The target was small ribosomal subunit protein eS6 from Natrialba, possibly a single domain of it. The binding site took in an exposed strand edge, the neighbouring strand faces and adjoining loops. All structures and outcomes described here came from computation, and none was measured experimentally.

Target sequence: MASFTVVVGDPDSGSSYQLEAAEQDANRFVGKAIGEEVDGTAVGLDGYTLEITGGSDDAGRPLNGEVAGANLTEVLMEDRQTGFRPSRDGERRRITVRGSEVSDAVAQINAAIVGRGSTDIDDLLGDDADE

Starting sequence of the 89-residue minibinder: SRIIVINMKLLESALLKAAREVEERGDETPEALFDTLVRIMNEESGEDYSAQEIKNAIWALADEMEARKLPEENPTILRLAFNILFYLR

Folding the sequences together gives this model.
């Protein structure tokens, strides 16, 4: 069974919320890719709509929106595309990335709110600090 | 369960402060940058975030900037984030 940390960015407040999706809720992300929408119910945000913006696997390899599927590949990174700091002027680096599709290899999903529900996020999540 | 909430503007500010601090003391390794960032975040927020929780937030910041095509608006922040993310092992 897949399990994800889902980091949801709220552009209205400027906050991010680190949420969890496990078992049946996690399955709502599997097979979706960067740019696709997920019903916020999957992380307890009923009425909200989320857009997947990226993620990483448990070894820290990023998901790349330009790569189809869920498998690892190498890409050449350019200074301007990623903010990557080259070791030398004009240098490209080979970085191992994962394809844009969420699979059980993913550890963290990053998402942004693109549709708001009528209930405040804090009310939906209950502000429970008992972990 | 505990819900971790991070102010992303504070994270950006703390990252810039951490970079300045490590530069001033001559210890510009990615590990020093990250350790300093974690300390500053916790000092300024008054929270007790773990290193992993801050790392999760850095990934989210980097992805948001790339998804919105904002790297050219704030290239220093994105460079610092990737220095941490790609060199921490």
């Amino acid at each position: 069974m897949a399990s994800f940390t889902v980091v949801v960015g709220d552009p209205d407040s400027g906050s991010s919320y680190q949420l969890e999706a496990a078992e049946q809720d996690a399955n709502r992300f599997v097979g979706k890719a960067i740019g696709e929408e997920v019903d916020g119910t999957a992380v307890g945000l009923d009425g909200y709509t989320l857009e997947i913006t990226g993620g990483s696997d448990d070894a820290g390899r990023p998901l790349n929106g330009e790569v189809a599927g869920a498998n690892l590949t190498e890409v050449l990174m350019e200074d301007r595309q990623t903010g990557f700091r080259p070791s030398r002027d004009g240098e490209r680096r080979r970085i191992t990335v994962r394809g844009s599709e969420v699979s059980d290899a993913v550890a963290q999903i990053n998402a942004a709110i693109v549709g708001r529900g009528s209930t405040d996020i804090d009310d939906l999540l209950g502000d429970d600090a008992d972990e | 369960s505990r819900i971790i909430v991070i102010n992303m503007k504070l994270l950006e500010s703390a990252l810039l402060k951490a970079a300045r601090e490590v530069e001033e003391r001559g210890d510009e390794t990615p590990e020093a940058l990250f350790d300093t960032l974690v300390r500053i975040m916790n000092e300024e927020s008054g929270e007790d975030y773990s290193a992993q929780e801050i790392k999760n937030a850095i990934w989210a910041l980097a992805d948001e900037m790339e998804a919105r095509k904002l790297p050219e608006e704030n290239p220093t922040i994105l460079r610092l984030a990737f220095n941490i993310l790609f060199y921490l092992r």

The binder's only strand paired with the target through backbone hydrogen bonds, from binder Ile4, Ile6 and Met8 to target Gln18, Ser16 and Gly14, respectively. Its third helix lay across the adjacent strands, and its fourth reached the target's loops. Each round applied edits to the baseline, the best design up to that point. Residues belong to the binder unless marked as the target's.

## Round 1

Ser1Tyr/Trp59Leu/Glu66His was predicted to diminish binding sharply. Trp59 had packed against target Ser56 and Pro62, whereas the smaller leucine reached only target Gln108. Position 66 lost target Thr82 and Phe86 lost target Pro62, while Tyr1 gained packing on target Glu131. Removing the broad ring from beside the proline was a plausible cause, although no edit was tested alone.

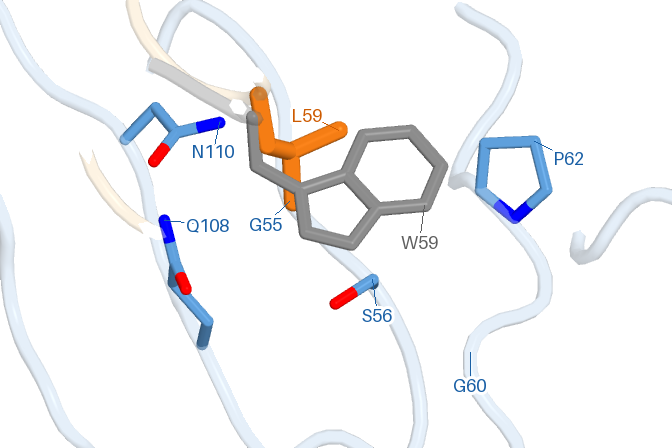
Trp59Leu near target Ser56, Pro62 and Gln108, with the old side chain in gray, the new one in orange and target residues in blue. In every panel, a dashed line is a polar contact in that particular model; the text goes by what most predictions agree on, which may be fewer bonds.

## Round 2

Val5Gln/Glu66Asp left predicted binding essentially unchanged, and the baseline was retained. Valine had packed on target Tyr17; glutamine's amide formed hydrogen bonds to both that residue and target Ser15. The shorter Asp66 lost target Thr82. Either these changes offset one another or neither mattered much.

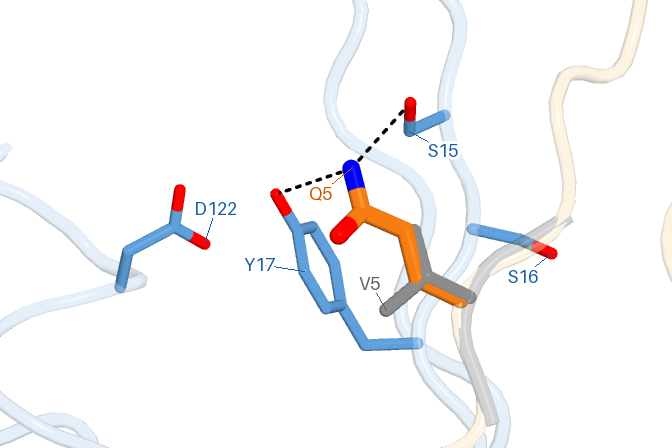
Val5Gln beside target Ser15, Ser16 and Tyr17.

## Round 3

Asp63Thr/Leu78Ala/Arg89Phe was predicted to impair binding. Asp63 had hydrogen-bonded to target Asn110 and the backbone of target Gly55, and threonine kept only the first bond. Positions 78 and 89 made little or no target contact before or after. A carboxylate may have bridged the two partners better than a single hydroxyl could.

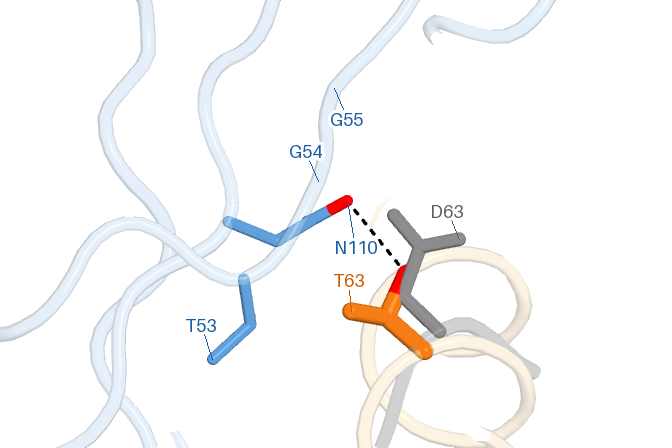
Asp63Thr among target Thr53, Gly54, Gly55 and Asn110.

## Round 4

Asn7Asp/Asp63Tyr was also predicted to diminish binding. Tyrosine packed along target Thr53 to Gly55 and bonded to the backbones of target Gly55 and Leu63, but gave up the hydrogen bond to target Asn110. Position 7 only grazed target Gly14 in either form. Broader contact apparently did not replace aspartate's pair of bonds, though the new charge at position 7 could also have contributed.

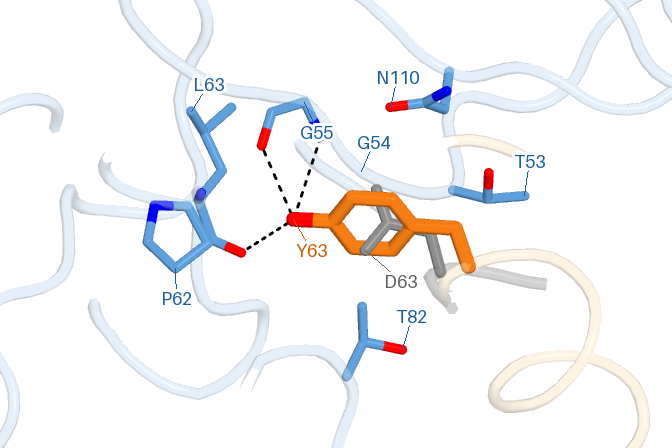
Asp63Tyr with target Gly55, Leu63 and Asn110.

## Round 5

The combination Glu53Arg/Leu78Gln/Phe86Leu was predicted to impair binding. Phe86 had rested on target Pro62 and Ile95, but leucine merely brushed the isoleucine. Arg53 preserved the backbone hydrogen bond to target Gln18, and position 78 remained off the interface. The loss suggested that this hydrophobic patch needed the reach of a ring.

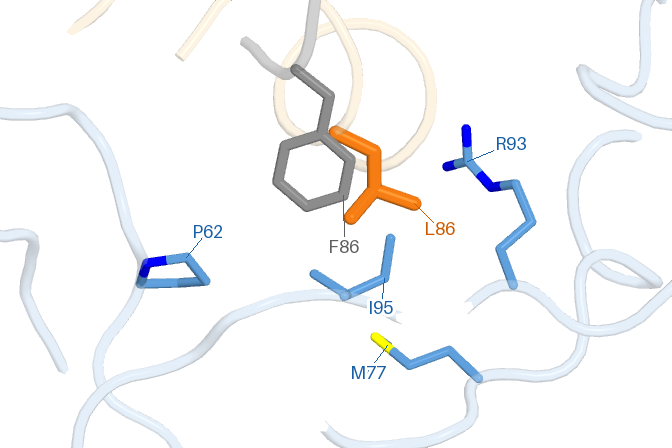
Phe86Leu near target Pro62 and Ile95.

## Round 6

Ile6Lys/Glu66Lys/Glu72Tyr was predicted to diminish binding severely. The complex could not be modelled with confidence, so the new contacts were unknown. Ile6 had paired with target Ser16 through its backbone, Glu66 had touched target Thr82, and Glu72 had no stable contact. A charge at position 6 might have destabilized the pairing strand.

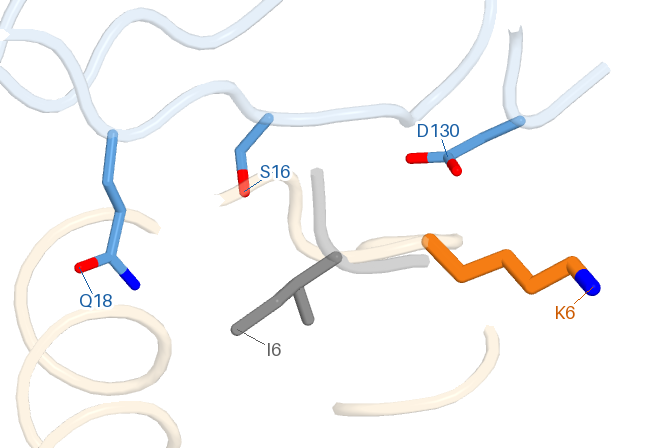
Ile6Lys with target Ser16 and Gln18.

## Round 7

Ile6Met/Asn56Thr/Asn83Phe was predicted to boost binding and became the baseline. Asn83 had made no lasting contact, whereas phenylalanine packed on target Thr82, Gly83 and Phe84. Ala19, Val22 and Glu23 of the first helix also closed around target Phe84. Met6 maintained the strand pairing, and Thr56 kept its packing but lost a hydrogen bond to target Gln18. Burial of the target's aromatic ring was a likely source of the gain, though the edits were not separated.

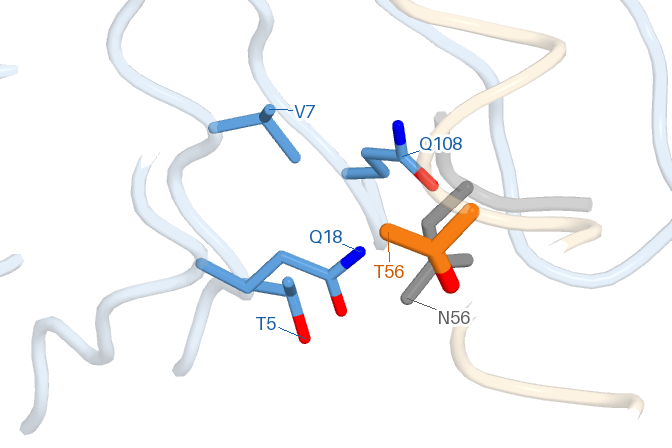
Asn56Thr beside target Gln18 and Gln108.

## Round 8

With Ala57Phe/Trp59His, predicted binding stayed about level, and neither edit was kept. Phe57 covered target Val7 and Ser16 to Gln18, where alanine had scarcely reached. His59 retained target Ser56 and Pro62 and bonded to the backbone of target Gly55, suggesting that a smaller ring could serve. Lost contacts from Glu53 and Thr56 to target Gln18 may have offset the gains.

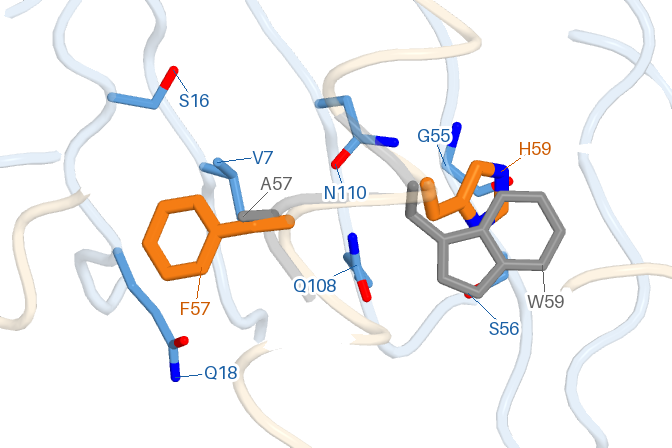
Trp59His and Ala57Phe near target Val7, Gln18, Gly55 and Ser56.

## Round 9

Ile3Met/Phe82Gly was predicted to impair binding. Methionine packed on target Leu19 and Leu125 as isoleucine had. Glycine, however, lost Phe82's packing on target Thr82, and the salt bridges from Glu23 and Glu28 to target Arg85 disappeared. Replacing a ring with a flexible, helix-weakening residue probably loosened the hold on this loop.

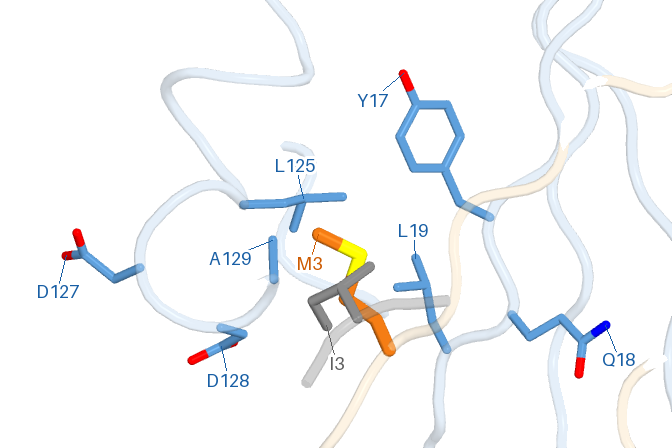
Ile3Met near target Leu19 and Leu125.

## Round 10

A steep fall in binding was predicted for Asn7Leu/Ala19Leu/Ala60His. No reliable arrangement of the two chains emerged. In the baseline, Ala19 had packed on target Phe84 and Ala60 on target Val7 and Asn110, while Asn7 was peripheral. Leucine might have crowded the phenylalanine, or the polar histidine might have been poorly suited to burial.

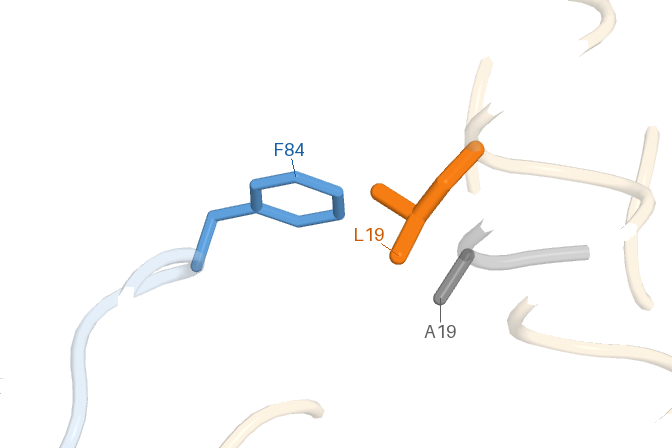
Ala19Leu, overlaid on the baseline pose, next to target Phe84.

## Round 11

Met6Ser/Ala19Ile was predicted to impair binding greatly, again without a dependable model of the complex. Although position 6 met target Ser16 through its backbone, isoleucine and methionine had been tolerated there while both polar replacements accompanied a collapse. Its hydrophobic side chain may have supported the binder's fold. The branched Ile19 could equally have obstructed target Phe84.

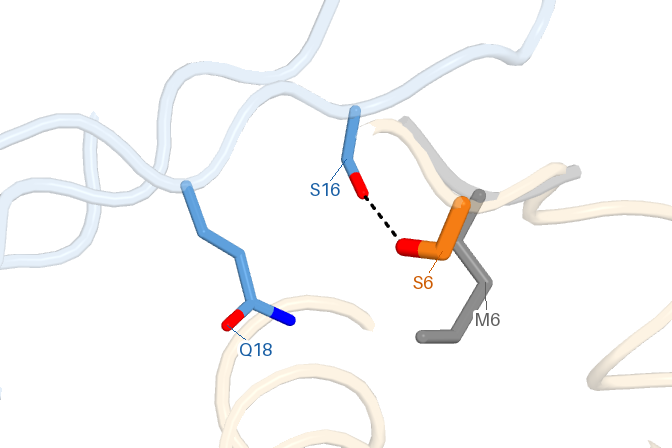
Met6Ser with target Ser16 and Gln18.

## Round 12

Ile4Glu/Asp63Glu was predicted to diminish binding drastically. The binder's placement was too uncertain to assign contacts. Ile4 had paired with and packed on target Gln18, and glutamate is less inclined to form a strand. Lengthening Asp63 might also have strained its bonds to target Gly55 and Asn110.

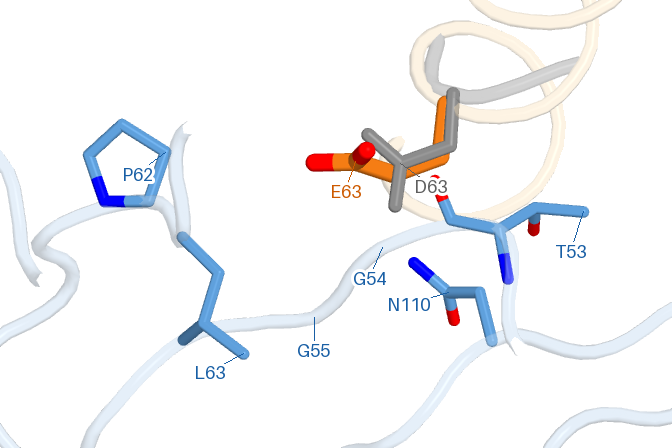
Asp63Glu, superposed on the baseline pose, near target Gly55 and Asn110.

## Round 13

Ala19Gly/Phe83Asn/Phe86Tyr was predicted to impair binding. Gly19 no longer touched target Phe84, the restored Asn83 only skimmed it, and Val22 and Glu23 lost it too. Tyr86 still packed on target Pro62. The pocket around the target's phenylalanine had largely come apart, which probably accounted for the decline.

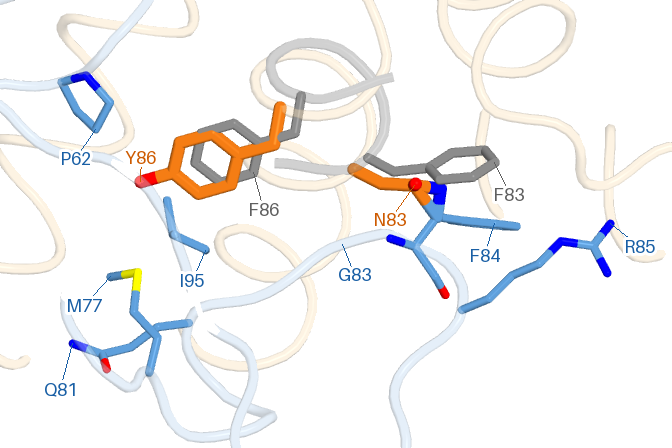
Phe86Tyr and Phe83Asn near target Pro62, Phe84 and Ile95.

## Round 14

Glu28Leu/Asp63Glu/Arg79Trp was predicted to diminish binding heavily. Arg79 had run along the target's Gln81 to Pro86 loop, bonding to the backbones of target Gly83 and Phe84; tryptophan touched only target Arg85. Both salt bridges to that arginine were lost. Glu63 reproduced aspartate's contacts, which pointed to the other two edits here, and to Ile4Glu in round 12, as the likelier causes.

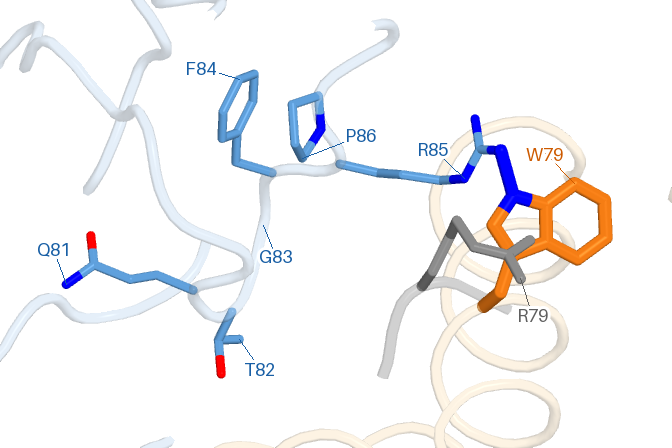
Arg79Trp along the target loop from Gln81 to Pro86.

## Round 15

Glu28Asp/Phe83Arg made little difference to predicted binding and was not carried forward. Asp28 lost target Phe84 and Arg85, Arg83 packed only on target Gly83, and the first helix released target Phe84. Glu66 and Phe82 gained contacts with target Gln81. These changes did not readily explain the neutral result, which cautioned against treating the Phe84 pocket as indispensable.

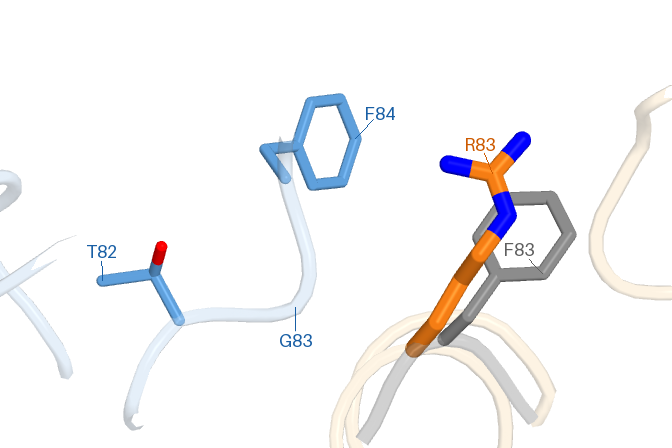
Phe83Arg beside target Thr82, Gly83 and Phe84.

## Round 16

Ala60Phe/Pro75Lys was predicted to improve binding, and the variant became the baseline. Alanine had touched target Val7 and Asn110; phenylalanine extended over target Val8, Gly9 and Ser16 as well. Glycine's lack of a side chain probably left room for a flat, nonpolar ring, so bulk alone was unlikely to explain round 10. Lys75 made no stable target contact, but removing proline may have altered the fourth helix.

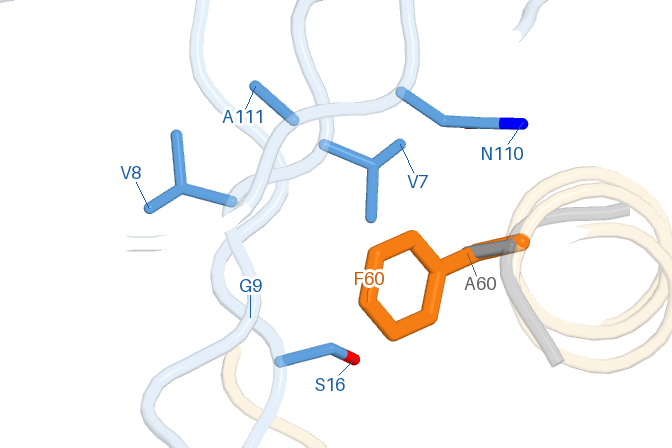
Ala60Phe over target Val7, Val8, Gly9, Ser16 and Asn110.

## Round 17

Ile4Val/Val22Lys/Leu33Ile was predicted to diminish binding. Val4 preserved the pairing and packing with target Gln18. Lys22 lost valine's contact with target Phe84, Ile33 lost a marginal one, and Arg79 no longer bonded to the loop's backbone. A charge in the hydrophobic pocket may have unsettled the whole loop.

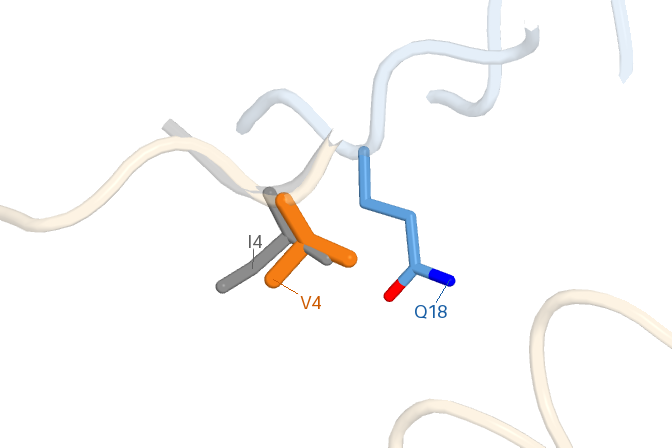
Ile4Val next to target Gln18.

## Round 18

Glu23Met/Glu28Val/Thr56His was predicted to impair binding. Histidine added packing on target Thr5 and Gln108 and a hydrogen bond to target Gln18. However, neither neutral replacement could form a salt bridge with target Arg85, and positions 22 and 23 lost target Phe84. The losses at the loop apparently outweighed any benefit from histidine.

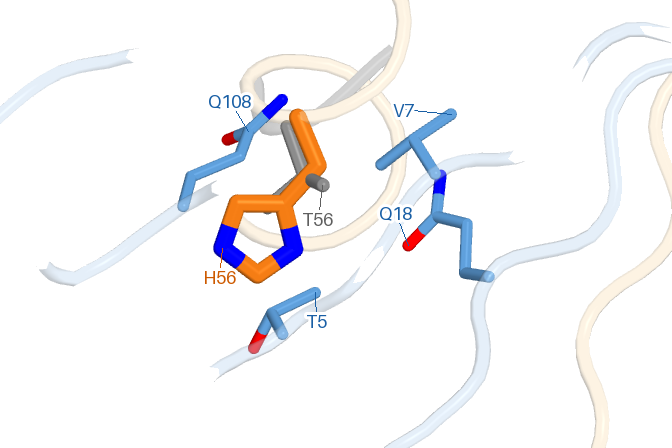
Thr56His among target Thr5, Gln18 and Gln108.

## Final design and target preferences

The best design came from round 16 and carried Ile6Met/Asn56Thr/Ala60Phe/Pro75Lys/Asn83Phe. It was predicted to bind far better than the starting design, with a confidently modelled interface.

Final sequence: SRIIVMNMKLLESALLKAAREVEERGDETPEALFDTLVRIMNEESGEDYSAQEIKTAIWFLADEMEARKLPEENKTILRLAFFILFYLR

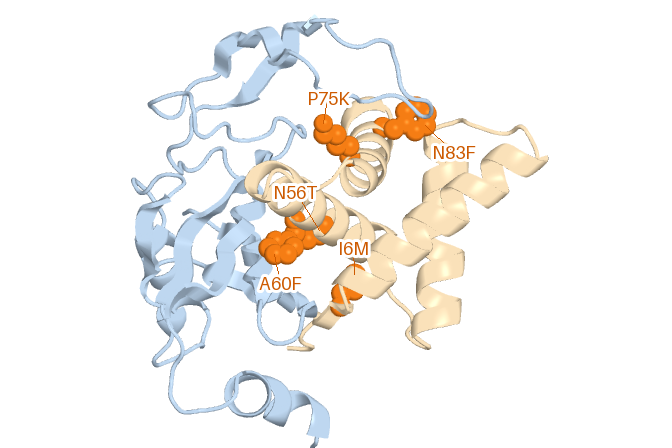
The final complex, with the target in pale blue, the binder in pale orange and side chains that differ from the start as orange spheres.

Although edits were always tested in groups, the predictions favored three regions of contact. At the target's Gly14 to Gln18 edge, they favored backbone pairing with hydrophobic residues at binder positions 4 and 6. On the third helix, they favored a ring at 59 against target Pro62, phenylalanine at 60 over target Val7 to Gly9, and aspartate at 63 bridging target Gly55 and Asn110.

At the target's Arg80 to Pro86 loop, the predictions favored Arg79 for backbone hydrogen bonds, Glu23 and Glu28 opposite target Arg85, and aromatic residues at 82 and 86. Ala19, Val22 and Phe83 enclosed target Phe84, though arginine was tolerated at 83. Changes to avoid, on the same computed evidence, were polar residues at 4 or 6, larger residues or glycine at 19, a charge at 22, leucine in place of the rings at 59 or 86, and removal of Arg79 or of both glutamates facing target Arg85.